Designing a minibinder for a nuclease-related domain-containing protein

The target is a nuclease-related domain-containing protein from Aeromicrobium sp.

Target sequence: MRAPLAPSARAFMVGAEGEQLIADQVVRATVGRGFWMFNRSLGRRAGDIDVLGVLDSGIWIVDAKHYRGRQVTVKDDIIVVGSRRRPGLTESMWRQISAVTAAVPGVPVHPAICIVGGRVPADGARAEGIVVTDVEGLTRAMSIGGPIDEATRGEIVQRLAAALPAAA

Starting binder: MEKEELIKKLMELIAALQISPVNFHKKYDKSDDDEEKKKFKKMKKVFVKILEDVQDLMFKLAREQ

Modelled complex:
């Protein structure tokens, strides 16, 4: 018989499972088309990027958010979780978009907030140009093809790795 | 033109268009003046809406196979 985990420890474990689920899905969806980077640092006070995917369609920035049992909506470009407005989600993503764009100018950037365990809008709403979706919606979006060849994707990965080191 | 080539051109357009909202976001982030912040946020919103429309067209084309 195991002792129950403290609430904060349980929340942390759920977060790790969500990132693993997204990693598994993106690998399957992009076999032969993608390079994947996880846990990239923006600097000590700027936060981390959960998932970067370098696909033939460009650079995907994915931020996983766990809102177990919660309804997530977008109203007037603001993400709402249950009844609570969460403007920090898009603010954080725009810092990530800015860092990625600076590291690799001239490559399209596709930002997504991927909701794990919560309910999303039916048709994959957007907030400030950021797709708000679940794993299934993200996988569908990432299956779109694009013109960026493997050699160019390798160069993009090198630039991103140099500019955005792995988080400690 | 072929669907693949149109998607390629839309991706090139996204890459070009995204520069403006990134620049306005940087100006917004750096500013200490409330009126400047409002201006930069409004400008960013205009370009973000254009990006959304191009992305919507691209995804719609990809789904319609």
């Amino acid at each position: 018989m195991r002792a129950p985990l403290a609430p904060s420890a349980r929340a942390f474990m759920v977060g790790a499972e969500g990132e693993q689920l997204i990693a598994d899905q993106v690998v399957r969806a992009t076999v032969g088309r993608g390079f994947w980077m996880f846990n990239r640092s923006l600097g000590r006070r700027a936060g981390d990027i959960d998932v970067l995917g370098v696909l033939d369609s460009g650079i995907w920035i994915v931020d996983a958010k766990h809102y177990r049992g919660r309804q997530v909506t977008v109203k007037d470009d603001i993400i709402v979780v249950g009844s609570r407005r969460r403007p920090g989600l898009t603010e954080s993503m725009w810092r990530q978009i800015s860092a990625v764009t600076a590291a690799v100018p001239g490559v399209p950037v596709h930002p997504a907030i991927c909701i794990v365990g919560g309910r999303v809008p039916a048709d994959g709403a957007r907030a400030e140009g950021i797709v708000v979706t679940d794993v299934e919606g993200l996988t569908r979006a990432m299956s779109i093809g694009g013109p960026i060849d493997e050699a160019t994707r390798g160069e993009i990965v090198q630039r991103l790795a140099a500019a955005l080191p792995a988080a400690a | 033109m072929e669907k693949e080539e149109l998607i390629k051109k839309l991706m090139e357009l996204i890459a070009a268009l995204q520069i403006s909202p990134v620049n306005f976001h940087k100006k917004y982030d750096k500013s200490d003046d409330d009126e400047e912040k409002k201006k930069f946020k409004k400008m960013k919103k205009v370009f973000v809406k254009i990006l959304e429309d191009v992305q919507d067209l691209m995804f719609k084309l990809a789904r319609e196979q």

All structures and binding effects described here are computed, not measured.

1. F59M changes a phenylalanine in the binder's second helix that rests against target A141 and I144. As long as F59M is included, the binder is predicted to track the starting design, our reference, closely. Methionine keeps I144 but gives up A141, suggesting that a flexible hydrophobic chain can stand in for the ring. The mutation is not kept.

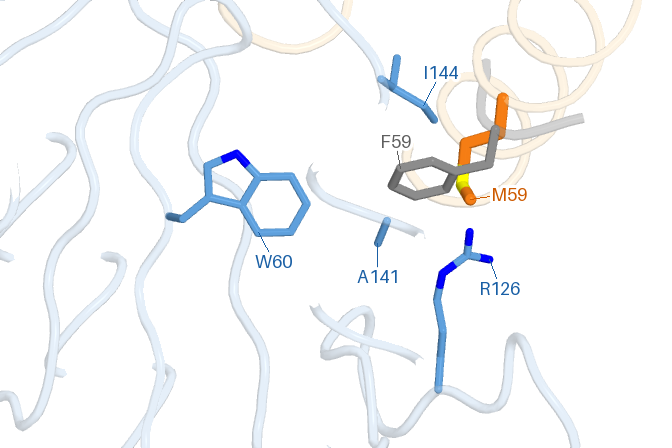
F59M near target W60, R126, A141 and I144, with the old side chain gray, the new one orange and target residues blue. These views use one predicted model apiece and draw its polar contacts as dashes; the text follows the consensus of the predictions, so the two can differ.

2. Q55D replaces a second-helix glutamine that only grazes target V109, H110, R126 and G129. Provided Q55D is present, the binder's grip is expected to stay about the same. Aspartate forms a salt bridge with R126, but binder D56 already pairs with that arginine, so another acid may add little. The reference stands.

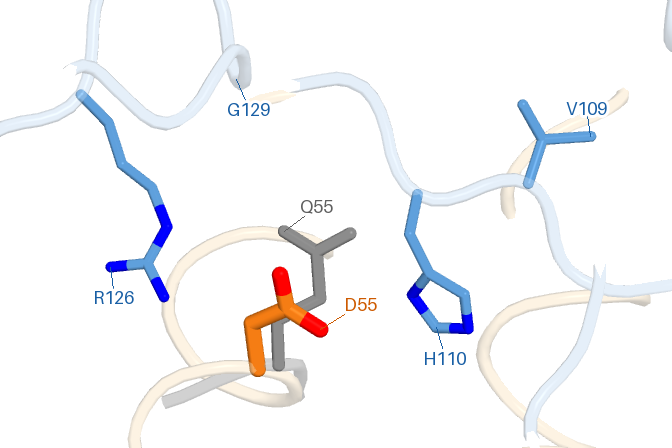
Q55D with target V109, H110, R126 and G129.

3. L6I alters a first-helix leucine that makes no lasting contact with the target. If L6I were made, predicted binding would be essentially untouched. Isoleucine also stays off the interface, and it is not adopted. As in both earlier candidates, a hydrogen bond from the backbone of binder E52 to target R126 disappears, so that bond seems dispensable.

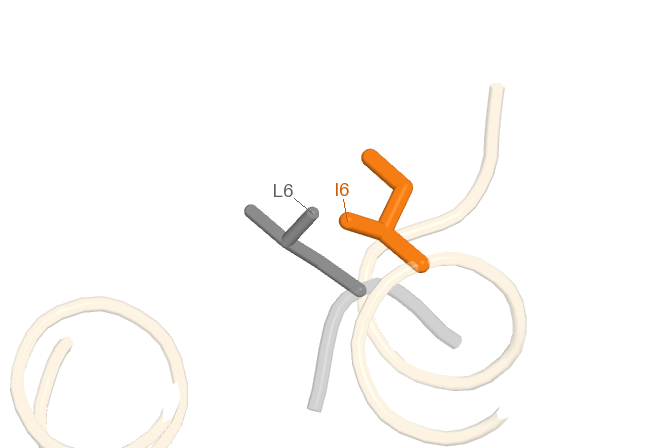
L6I, with no target residue close enough to draw.

4. E52L removes a second-helix glutamate that lies against target R126 and G129, hydrogen-bonds to the G129 backbone and sits near the like-charged D77. Judged against the reference, E52L confers diminished predicted binding and is dropped. Leucine retains only the contact with R126. It has no polar tip to offer G129, and that loss probably outweighs any relief from repulsion by D77.

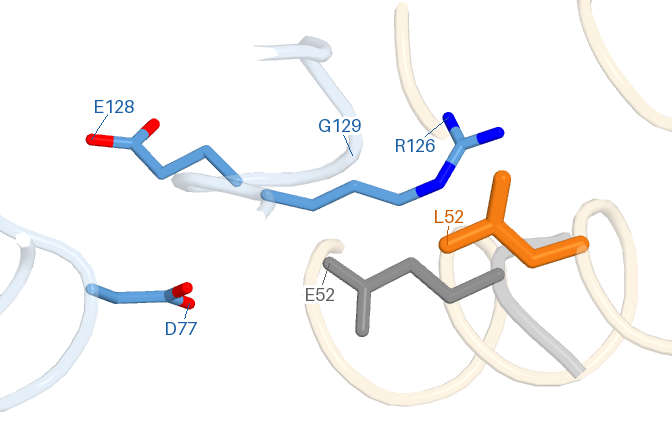
E52L with target D77, R126, E128 and G129.

5. V48A shortens a second-helix valine that nestles against target W94 and E128. The V48A variant shows far poorer predicted binding and is discarded. Alanine still touches W94 but no longer reaches E128, and binder E52 loses its hydrogen bonds to R126 and G129. Valine's branched side chain likely fills a space that helps seat this stretch of helix.

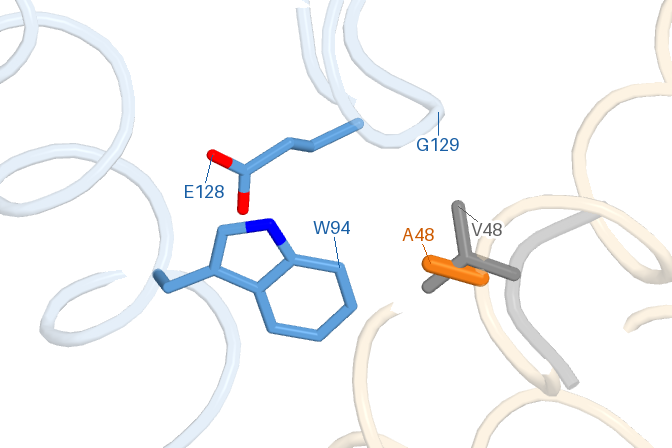
V48A with target W94, E128 and G129.

6. K44E reverses the charge of a second-helix lysine that leans on target W94 and forms a salt bridge with E128. As long as K44E is included, the binder is predicted to underperform the reference. The glutamate faces E128 with a like charge, and both it and binder H25 lose touch with W94. Attraction turned to repulsion is the likely cause, and new contacts elsewhere, including a salt bridge from binder R63 to target D123, do not compensate. K44 stays.

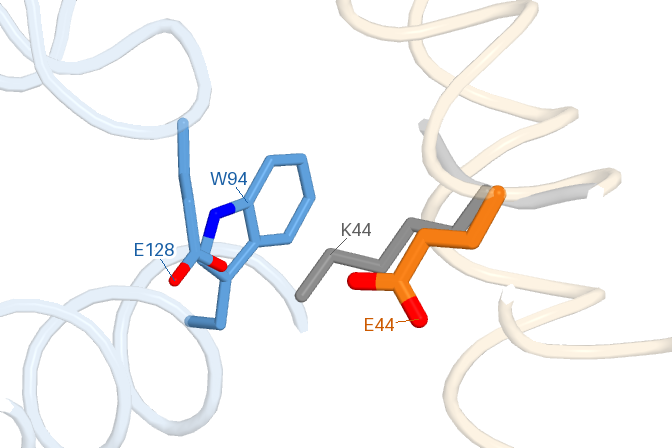
K44E with target W94 and E128.

7. Q18D replaces a first-helix glutamine that lies along target P108 and V109 and hydrogen-bonds to the backbone of V107 and V109. Provided Q18D is present, the binder's modelled hold loosens greatly, so Q18 stays. The candidate's placement is too uncertain for its contacts to be read. A glutamine amide can both donate and accept hydrogen bonds, whereas aspartate is shorter, charged and only an acceptor, which plausibly makes it a poor partner for this backbone.

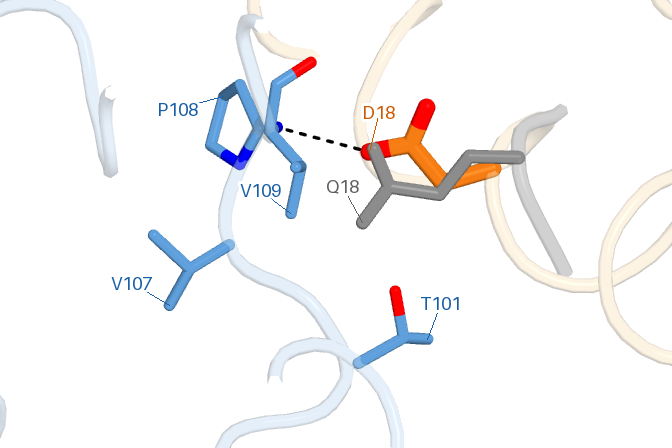
Q18D with target T101, V107, P108 and V109.

8. Q55Y puts an aromatic ring in place of the glutamine that skims target V109, H110, R126 and G129. If Q55Y were made, predicted binding would hardly change. Tyrosine lies against H110 and hydrogen-bonds to it and to the V109 backbone, yet the reference stands. New hydrogen bonds need not bring a net gain, perhaps because the groups involved must give up bonds to water.

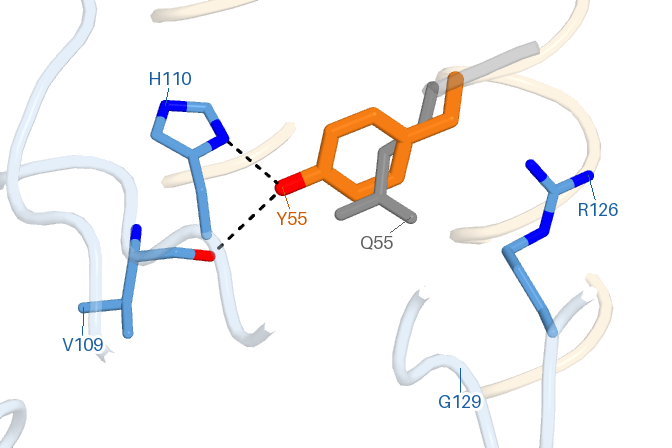
Q55Y with target V109, H110, R126 and G129.

9. E52Y substitutes tyrosine for the glutamate that touches target R126 and bonds to the G129 backbone. Judged against the reference, E52Y confers greatly diminished predicted binding and is dropped. The ring meets R126 but, like leucine, loses G129. Tyrosine does carry a polar group, though its rigid bulk probably cannot place that group where the glutamate's tip sits.

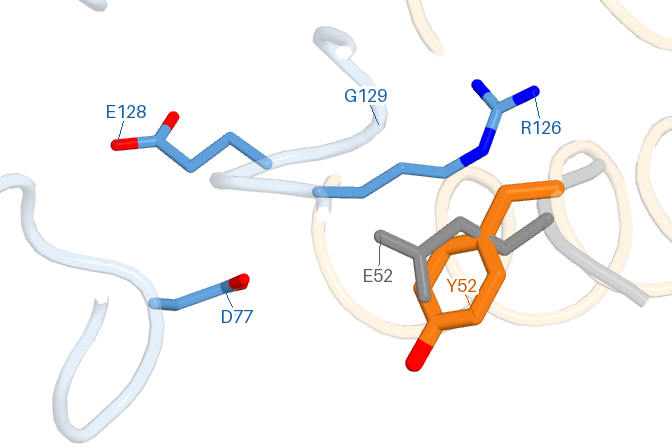
E52Y with target D77, R126, E128 and G129.

10. E52H tries a smaller polar ring in place of the same glutamate, between target R126 and G129. The E52H variant shows much poorer predicted binding and is set aside. Histidine touches R126 and hydrogen-bonds to it, but G129 is again lost. A bond to the arginine apparently cannot replace the one to the target's backbone.

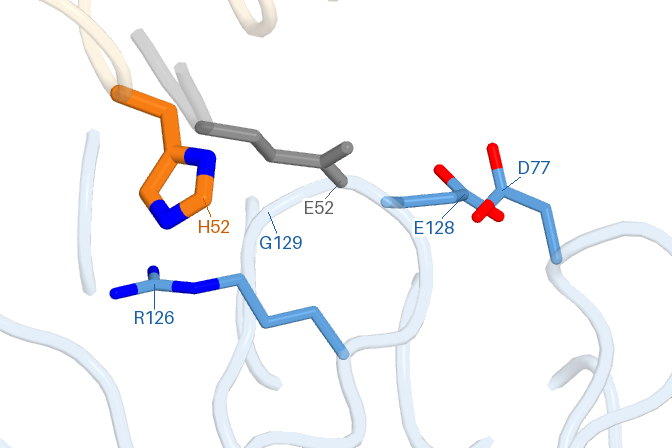
E52H with target D77, R126, E128 and G129.

11. V22Y enlarges a first-helix valine that sits against S98 and T101 on a target helix. As long as V22Y is included, the binder is predicted to fall far below the reference. Tyrosine touches the same residues, while binder A15 loses target V107. The ring may be too large for the site and nudge the first helix out of position. V22 stays.

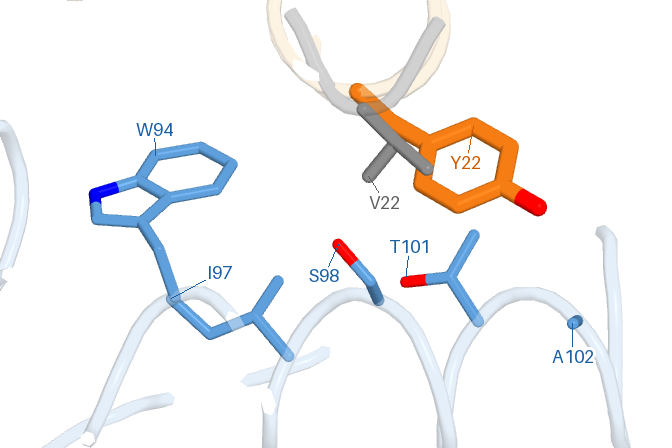
V22Y with target W94, I97, S98, T101 and A102.

12. H25W enlarges a first-helix histidine that contacts target W94. Provided H25W is present, the binder's hold is predicted to tighten. Tryptophan keeps W94 and extends to R95 and S98, although binder V22 slips away from T101. The broad indole ring probably helps by covering more of the target helix, where there seems to be room for it. This candidate becomes the reference.

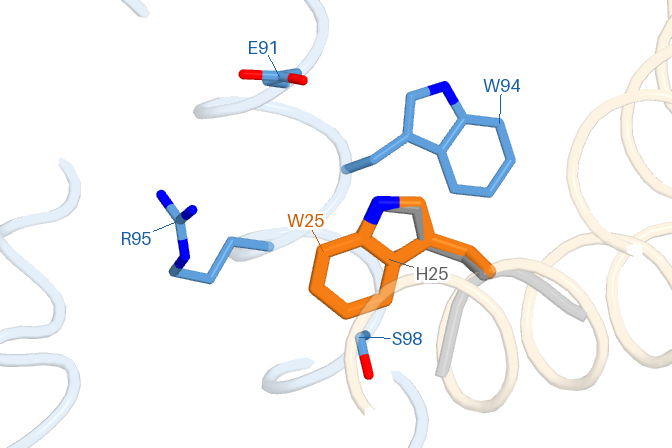
H25W with target E91, W94, R95 and S98.

13. D53A removes a second-helix aspartate that has no consistent partner on the target. If D53A were made, predicted binding would stay much as it is in the H25W reference. Alanine finds no partner either, and a new hydrogen bond from binder Q55 to target R126 brings no evident benefit. The mutation is not kept.

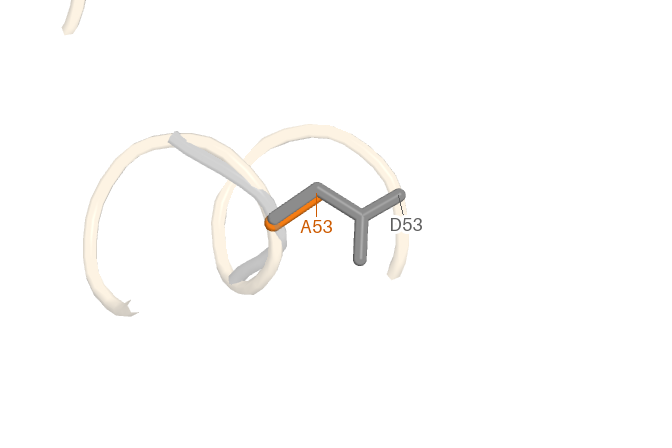
D53A, with no target residue near enough to show.

14. A15D introduces a charge at a first-helix alanine that sits against target V107 and P108. Judged against the reference, D15 confers sharply diminished predicted binding, so A15 stays. Aspartate adds contact with G106 and a hydrogen bond to the V107 backbone. Pressing a larger, charged group against this mostly nonpolar loop likely costs more than the bond returns.

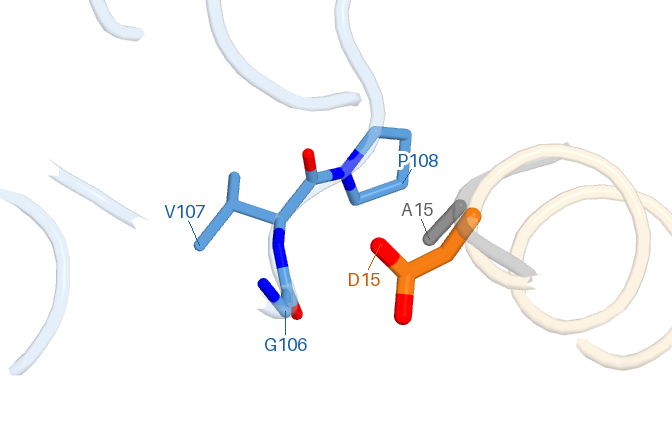
A15D with target G106, V107 and P108.

15. Q55T shortens the glutamine that, in the current reference, only brushes target R126 and G129. The Q55T variant shows better predicted binding and becomes the reference, carrying H25W with it. Threonine merely grazes H110, so its own contacts do not explain the gain. Elsewhere, binder I7 reaches target P147, binder M11 trades G146 for P108 and I148, binder E52 is no longer close to D77, and binder A62 leaves I144. A small shift in how the binder sits may be responsible.

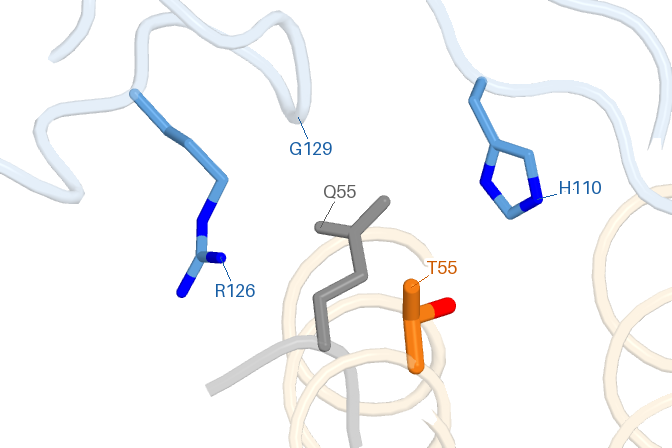
Q55T with target H110, R126 and G129.

16. R63K swaps an arginine late in the second helix that now rests on target I144. As long as R63K is included, the binder is expected to perform much like the reference. Lysine makes the same contact, presumably because both residues offer isoleucine a long hydrocarbon stem. The mutation is not adopted.

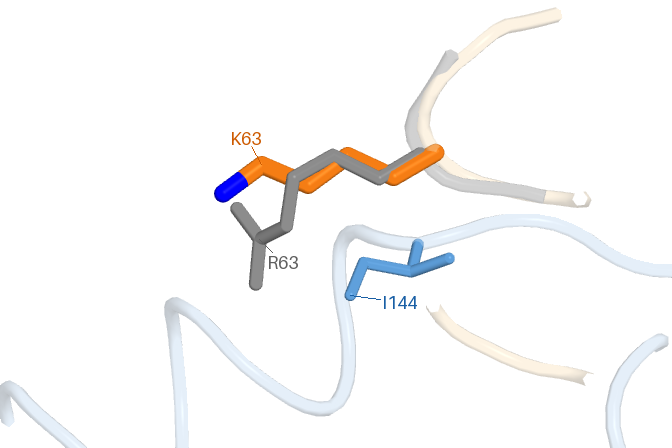
R63K with target I144.

17. E52Q neutralizes the glutamate, which in this reference touches target R126 and G129, forms a salt bridge with R126 and bonds to the G129 backbone. Provided E52Q is present, predicted binding holds about steady, and the reference stands. Glutamine loses the salt bridge but preserves the rest. Since leucine, tyrosine and histidine all lost G129 and fared worse in the starting design, reaching that backbone appears to matter more than charge.

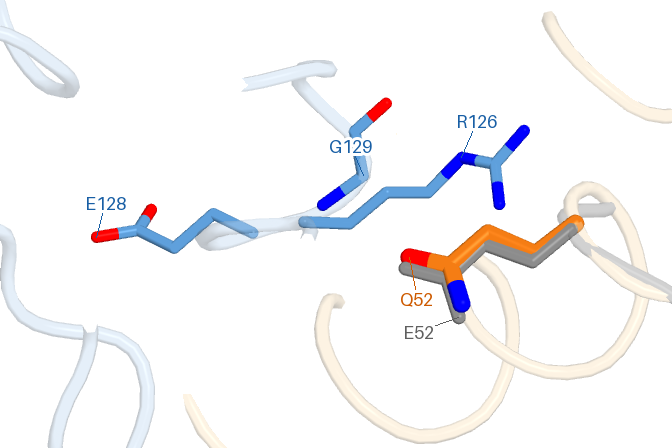
E52Q with target R126, E128 and G129.

18. P21V replaces a first-helix proline that touches target W94. If P21V were made, predicted binding would be largely unaffected. Valine keeps that contact, and binder Q18 gains a hydrogen bond to target T101 without a clear payoff. Either compact nonpolar residue seems adequate, and P21 stays.

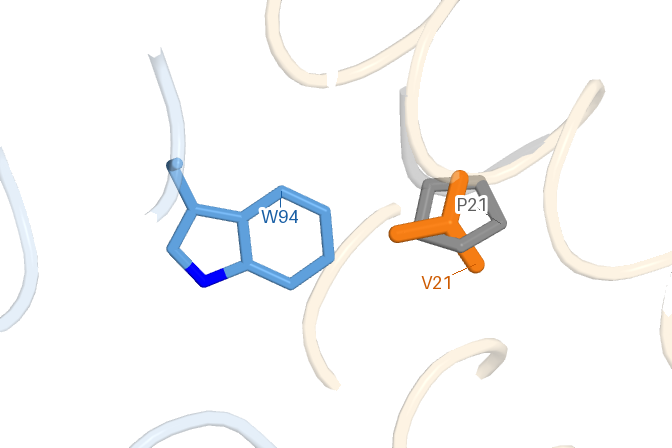
P21V with target W94.

19. Q65L changes the binder's C-terminal glutamine, which lies beyond the second helix and does not reliably meet the target. Judged against the reference, Q65L confers no appreciable change in predicted binding and is not kept. Leucine also finds no regular partner, so its hydrophobic surface probably goes unused.

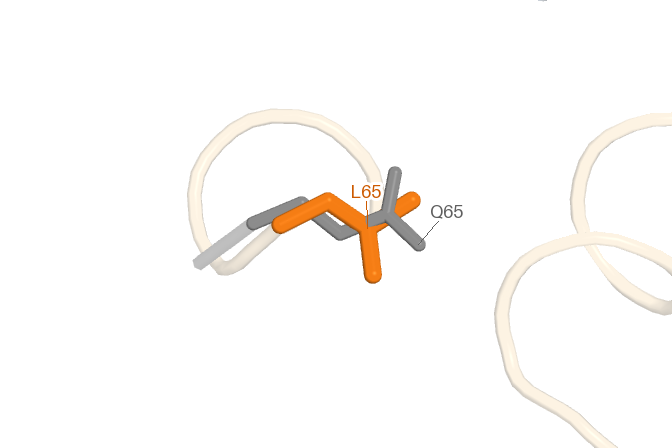
Q65L, with no target residue within drawing range.

The best design carries H25W and Q55T. It is predicted to bind far better than the starting design, and its interface is modelled with confidence.

Final binder: MEKEELIKKLMELIAALQISPVNFWKKYDKSDDDEEKKKFKKMKKVFVKILEDVTDLMFKLAREQ

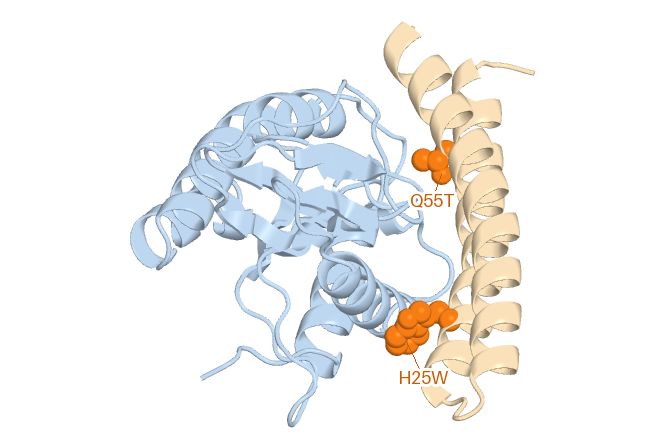
The final complex, with the target pale blue, the binder pale orange and the side chains that differ from the start as orange spheres.

On the binder's first helix, the predictions favor a large aromatic at 25 covering target W94, R95 and S98, and compact nonpolar residues at 21 and 22. They also favor a glutamine at 18 to pair with the backbone of target V107 and V109, and a small uncharged residue at 15. Binder I7, K8, M11 and I14 meet the target loops around P108 and P147, but their preferences remain untested.

On the second helix, the predictions favor lysine at 44 opposite target E128, valine at 48 against W94 and E128, and glutamate or glutamine at 52 to reach the G129 backbone. Threonine does best of the residues tried at 55, apparently indirectly. Binder D56 pairs with target R126, while target I144 accepts phenylalanine or methionine at binder position 59 and arginine or lysine at 63.

The changes to avoid, according to the predictions, are acids at binder positions 15, 18 and 44, a bulky ring at 22, a smaller side chain at 48, and any residue at 52 that gives up the bond to target G129.